The starting design was a 92-residue helical minibinder that lay along the helices of its target, flagellar assembly protein H from Eubacteriales. All structures and binding outcomes described here were computed, and none was measured.

Target sequence: MTRLGQMLMEDGIKKGMERGMEKGIEEGIEKGIDLAKKIFRLNEQGETAEMIAEKCNITAENVSKILEN

Starting binder sequence: SNLGPSERERIERITGRITLTTVRNLMRLRRAVRRLIRSPRLQDRTMDSVIDQIARAGRAGKSDGEAAISGIERAAARLEREIERLGRALNR

Folding the sequences together gives this model.
Amino acid sequence: MTRLGQMLMEDGIKKGMERGMEKGIEEGIEKGIDLAKKIFRLNEQGETAEMIAEKCNITAENVSKILEN
Amino acid sequence: SNLGPSERERIERITGRITLTTVRNLMRLRRAVRRLIRSPRLQDRTMDSVIDQIARAGRAGKSDGEAAISGIERAAARLEREIERLGRALNR
């Protein structure tokens, strides 16, 4: 493998990881906002942490952490 | 995608961390808004602005997951102080 070929391959891998991370971060933000809005609605309707965990398909531990200050 | 299994797992892990960080801080901020702002209309407008600012703070991390997380956390702390000031001004 030539020096130029190795540099181009390494650059392609780095850019792929950066794009993947950026997409993952954006996805995390969007999922977090959507989930928060769902939890807001369920909490306003009087649902318990256990009910919210079931409906949001997340662990009760995570819901408890989210509902605590 | 050029990503192997370990790279995908790392990205999935940061996505999950950012999801929980975002939810936790939005719930914290919503609780402050509802406690400190009496007007339902102003509560809704404040939460819309808060959500937008948290999203922007996270996006400022670009491809750096730790920067995104710390950006969200710093923005949430700043926004909570601003909500407290607004609540005091409205209830004078």

The binder's first helix supplied most of the interface. Its Ile11, Ile14 and Ile18 covered a target stripe running from Met17 to Ile29, while its Thr15 and Thr19 hydrogen-bonded to the backbone of target Gly24 and Gly28. Binder Thr22 and Val23 sat over target Gly32; because glycine has no side chain, helices can approach closely at such sites. Farther along, binder Met27 met target Ile39, Phe40 and Ile66, and binder Arg30 and Arg34 formed salt bridges with target Glu44. Each round made substitutions in the parent sequence, the best binder so far.

## Round 1

With R10I, I11M and I14A, the binder was far less likely to bind, by the model. The original side chains had together covered target Met17, Gly20 and Met21, and the variant could not be placed reliably. Disturbed packing around the methionines was a plausible cause, though no single substitution could be blamed.

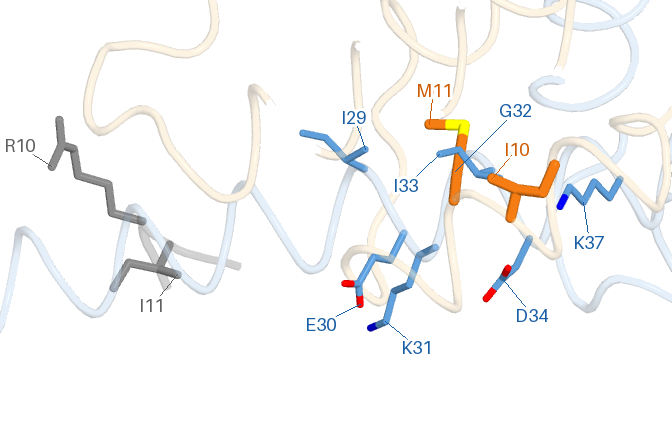
R10I and I11M are overlaid on the parent's pose, with old side chains gray, new ones orange and target residues, including Ile29, Gly32 and Ile33, blue. Throughout, dashed lines are the polar contacts of just the one model drawn; the text goes by what most predictions agree on, which may be fewer bonds.

## Round 2

T46V and E73D left predicted binding about the same. These positions, in the binder's second and third helices, made no lasting contact with the target before or after. The parent sequence was kept.

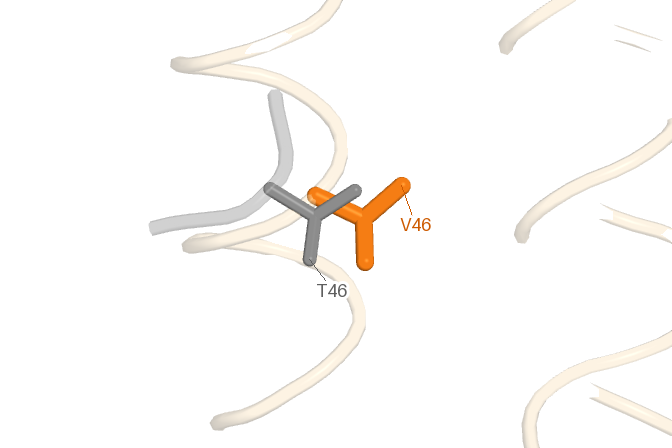
T46V is shown with no target residue near enough to draw.

## Round 3

The R59Y and S63P variant was predicted to bind about as tightly as the parent and was not adopted. In the second helix, Tyr59 gave up a salt bridge to target Glu26 but lay against that residue and Ile29. In the following loop, Pro63 lost touch with target Glu22, which binder Lys62 now reached. Gains and losses may have balanced.

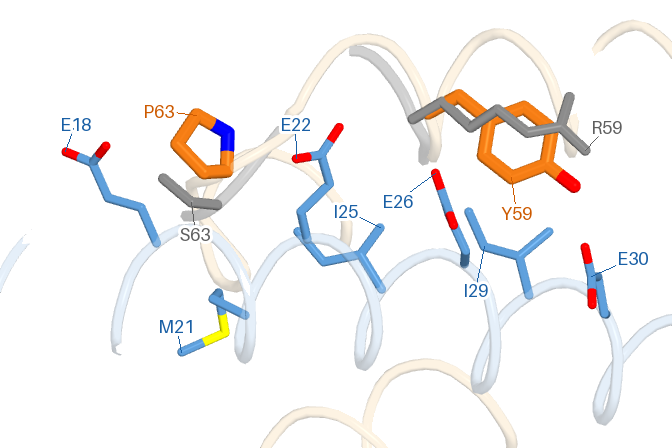
R59Y and S63P appear with target Glu18, Glu22, Glu26 and Ile29.

## Round 4

R10F and M27P made binding much less likely, by the model. Binder Arg10 had rested on target Met17, and binder Met27 on the hydrophobic patch around target Phe40. No dependable complex emerged. Proline lacks a backbone amide hydrogen and may have distorted the main binding helix, although its effect was not separated from that of R10F.

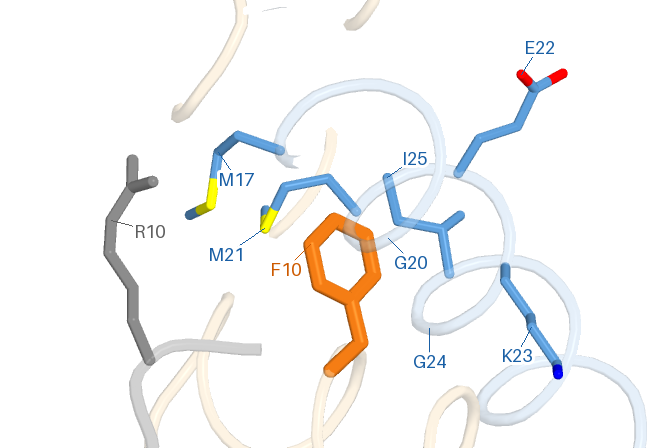
R10F is overlaid on the parent's pose beside target Met17, Gly20 and Met21.

## Round 5

Combining I18A, T22Y and D64V gave a binder predicted to bind far more weakly. Binder Ile18 had covered target Ile25, Gly28 and Ile29, and binder Thr22 had faced Gly32, whereas loop residue Asp64 only grazed the target. With no trustworthy pose for the variant, the explanation remained an inference: alanine may have left a gap, and tyrosine may have crowded the helices apart.

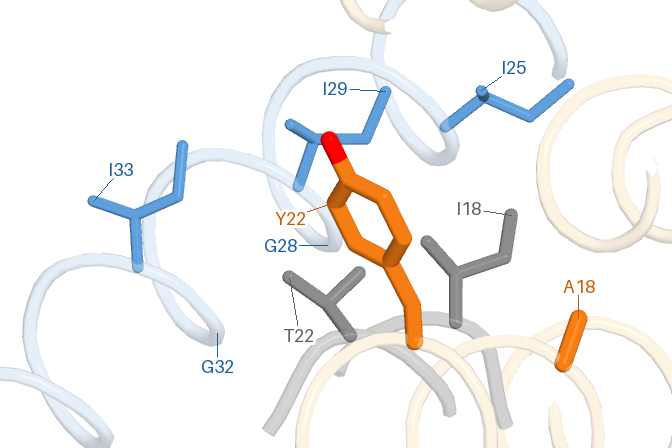
I18A and T22Y are overlaid on the parent's pose near target Ile25, Ile29 and Gly32.

## Round 6

With T22V and V23A, the binder was predicted to bind more tightly. Valine resembles threonine with a methyl in place of the hydroxyl, and Val22 added target Ile29 and Ile33 to the existing Gly32 contact. The smaller Ala23 still reached target Leu35, Ala36 and Ile66, and binder Thr19 gained contact with Gly32. Together the substitutions probably made a snugger, less polar fit, and both entered the parent sequence.

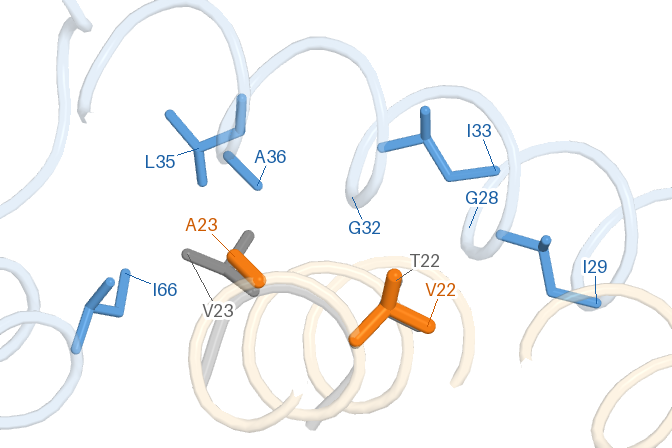
T22V and V23A are shown with target Ile29, Gly32, Ile33, Ala36 and Ile66.

## Round 7

R28S and R30Q left the binder much less likely to bind, by the model. In the first helix, Arg28 had no steady partner on the target, while Arg30 had leaned on target Phe40 and paired with Glu44. The variant had no reliable pose. Two positive charges were gone, but the contacts could not show which substitution mattered or whether the combination did.

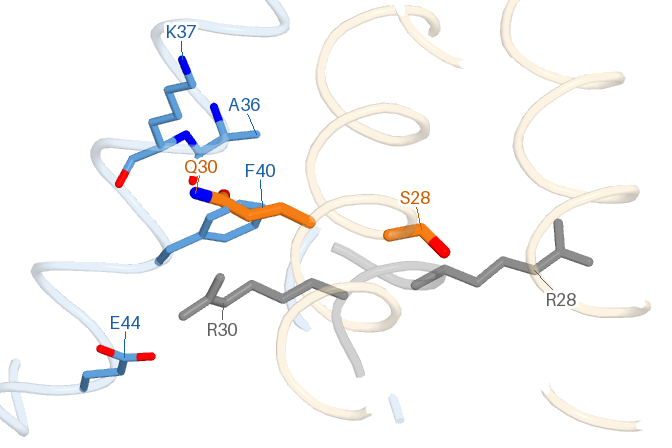
R28S and R30Q are overlaid on the parent's pose near target Phe40 and Glu44.

## Round 8

Predicted binding weakened with A23G and A68R. Without alanine's methyl, binder position 23 lost target Leu35 and only brushed Ala36 and Ile66. In the third helix, Arg68 kept contact with target Ile25 and added a salt bridge to Glu22. Lost packing and glycine's poor helix propensity may have outweighed that addition.

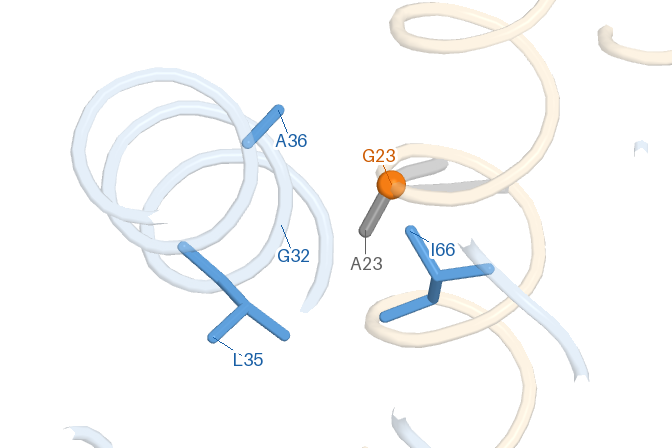
A23G is shown with target Gly32, Leu35, Ala36 and Ile66.

## Round 9

The I11K, I14V and A68L variant was predicted to bind more weakly. Binder Ile11 had covered target Met17, Gly20 and Met21, but lysine turned toward Gly24 and formed a salt bridge with Glu27. Binder Val14 and Leu68 kept their predecessors' partners, target Met21 and Ile25. Lost hydrophobic contact at position 11 was therefore the likeliest explanation.

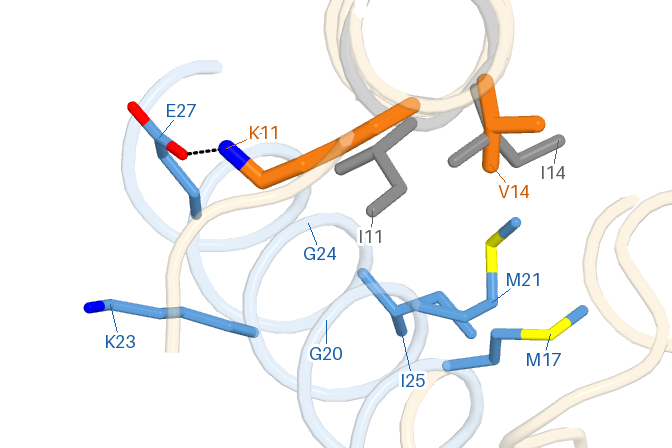
I11K and I14V appear with target Met17, Met21, Gly24 and Glu27.

## Round 10

E7D and M27V made little difference to predicted binding and were not kept. Binder Asp7 still touched target Met17. Binder Val27 exchanged target Ile39 for Ala36 while retaining Phe40 and Ile66, suggesting that a shorter hydrophobic side chain sufficed there.

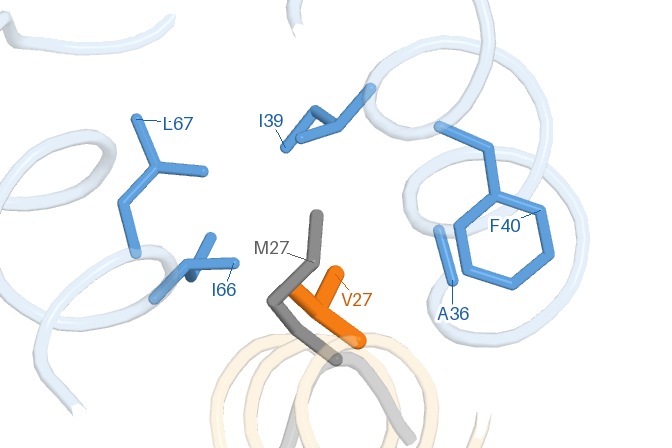
M27V is shown with target Ala36, Ile39, Phe40 and Ile66.

## Round 11

With R31N and R59K, the binder was about as likely to bind as before, by the model. Binder Arg31 had hydrogen-bonded to the backbone of target Leu67 and Glu68, and asparagine bonded to that of Asn69 instead. Binder Lys59 lost the salt bridge to target Glu26, which again appeared dispensable. The parent sequence stood.

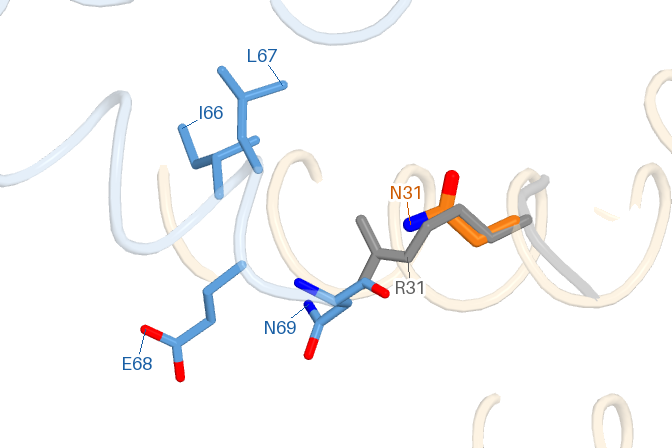
R31N appears beside target Leu67, Glu68 and Asn69.

## Round 12

E7M and I11V left predicted affinity essentially unchanged, so neither was retained. Binder Val11 kept only target Met21, but binder Met7 now spanned both Met17 and Met21. The longer hydrophobic reach at position 7 may have compensated for the shorter one at 11.

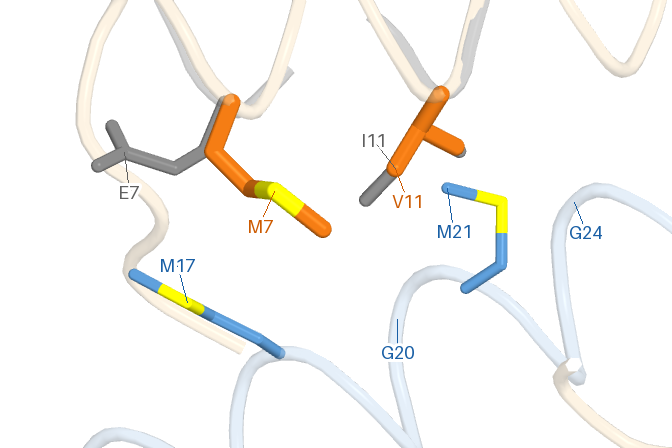
E7M and I11V are shown with target Met17, Gly20 and Met21.

## Round 13

A23M together with D64W was predicted to weaken binding greatly. Binder Met23 reached beyond alanine's partners to target Ile39 and Ile58, and binder Trp64 spread over target Glu18, Met21, Glu22 and Ile25. Binder Arg59 lost its salt bridge. More contact did not mean a better fit: methionine may have been too bulky for the space between the helices, though this round did not isolate it.

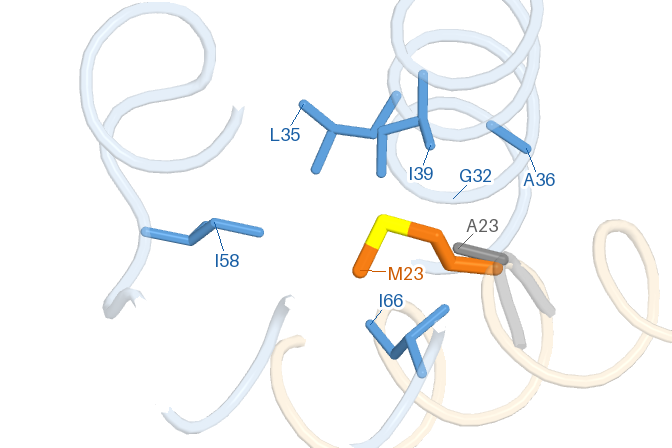
A23M is shown with target Leu35, Ala36, Ile39, Ile58 and Ile66.

## Round 14

The model rated the S63F and G65W variant about as likely to bind as the parent, which was kept. Binder Phe63 added target Glu22, and Trp65, in the third helix, settled on target Met21 and Ile25. Binder Ala68 meanwhile lost Ile25, so the aromatic bulk may partly have traded one contact for another.

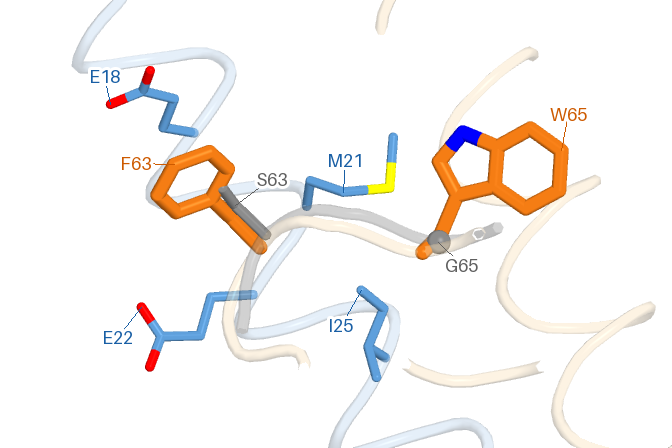
S63F and G65W appear with target Glu18, Met21, Glu22 and Ile25.

## Round 15

Binding became far less likely, by the model, with I11L, T19R and A23Q. Binder Ile11 had covered the target's methionines, Thr19 had bonded to the backbone of target Gly28, and Ala23 had nestled against target Leu35, Ala36 and Ile66. No convincing pose was found. Long polar side chains at the close-packed positions 19 and 23 seemed likelier causes than the conservative change to leucine.

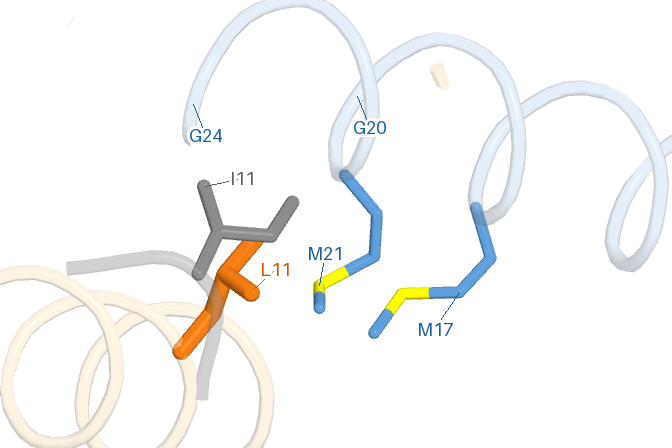
I11L is overlaid on the parent's pose beside target Met17, Gly20 and Met21.

## Round 16

K62R and D64W produced no appreciable change in predicted binding and were set aside. In the binder's loop, Arg62 turned a glancing contact with target Glu22 into a salt bridge, while Trp64, like the aspartate, only skimmed target Ile25. Tolerance of D64W here pointed toward A23M as the problem in round 13.

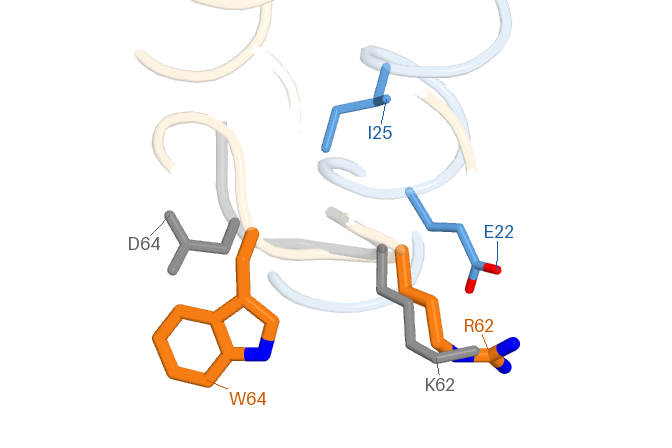
K62R and D64W are shown with target Glu22 and Ile25.

## Round 17

The I18V, M27V and R30Q variant was predicted to bind more tightly, and it became the parent sequence. Binder Val18 released target Ile25 but held Gly28 and Ile29. Binder Val27 gave up target Ile39 and Phe40 for Ala36, keeping Ile66. Binder Gln30 lost the salt bridge to target Glu44 but stayed on Phe40, which binder Arg31 now also touched.

Shorter side chains may have let the helix seat better, but the contacts did not clearly explain the gain or single out a substitution. The result did suggest that losing the Arg30 salt bridge was not enough to explain round 7.

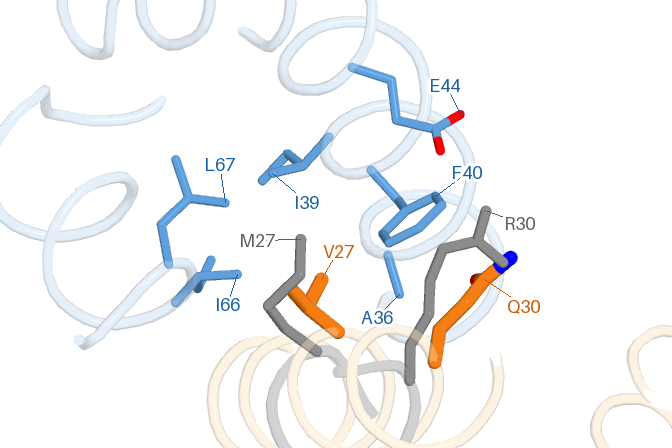
M27V and R30Q appear with target Ala36, Phe40, Glu44 and Ile66.

## Round 18

Predicted binding held level with R31K and D64V, and the parent sequence was retained. Binder Lys31 preserved the hydrogen bond to the backbone of target Leu67, though it no longer lay against Phe40. Binder position 64 stayed at the fringe of target Ile25, consistent with a minor role.

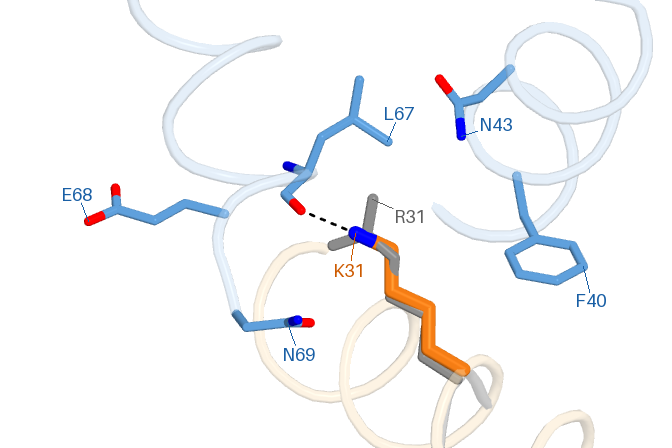
R31K is shown with target Phe40, Leu67 and Glu68.

## What the predictions favored

The best design came from round 17. It carried I18V, T22V, V23A, M27V and R30Q, all in the first helix, and was predicted to bind more tightly than the starting design, with a confidently modelled interface.

Final binder sequence: SNLGPSERERIERITGRVTLTVARNLVRLQRAVRRLIRSPRLQDRTMDSVIDQIARAGRAGKSDGEAAISGIERAAARLEREIERLGRALNR

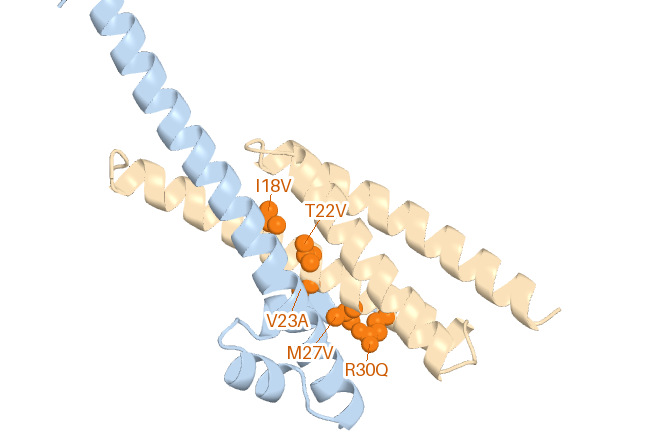
The final complex is shown with the target pale blue, the binder pale orange and side chains that differ from the start as orange spheres.

The predictions favored an unbroken helix presenting compact hydrophobic side chains to the target's glycine-rich face. At its center, binder Val18 and Val22 lay over the target stretch from Gly28 to Ile33, and binder Ala23 and Val27 met target Ala36 and Ile66. Position 23 appeared especially sensitive to size, since variants carrying glycine, methionine or glutamine all fared worse, although each had other substitutions too.

On one side of this core, the favored design kept hydrophobic residues at binder positions 11 and 14 over the target's methionines, and threonines at 15 and 19 bonded to its backbone. On the other, binder Gln30, Arg31 and Arg34 gathered around target Phe40, with Arg34 paired to target Glu44.

The predictions argued against proline in the binding helix, lysine at 11, alanine at 14 or 18, and bulky residues at 19, 22 or 23, all inferred from combined substitutions. Extra salt bridges or aromatic rings at binder positions 59 to 68 brought no predicted gain, suggesting that close fit along the first helix mattered more than added contact at the edge.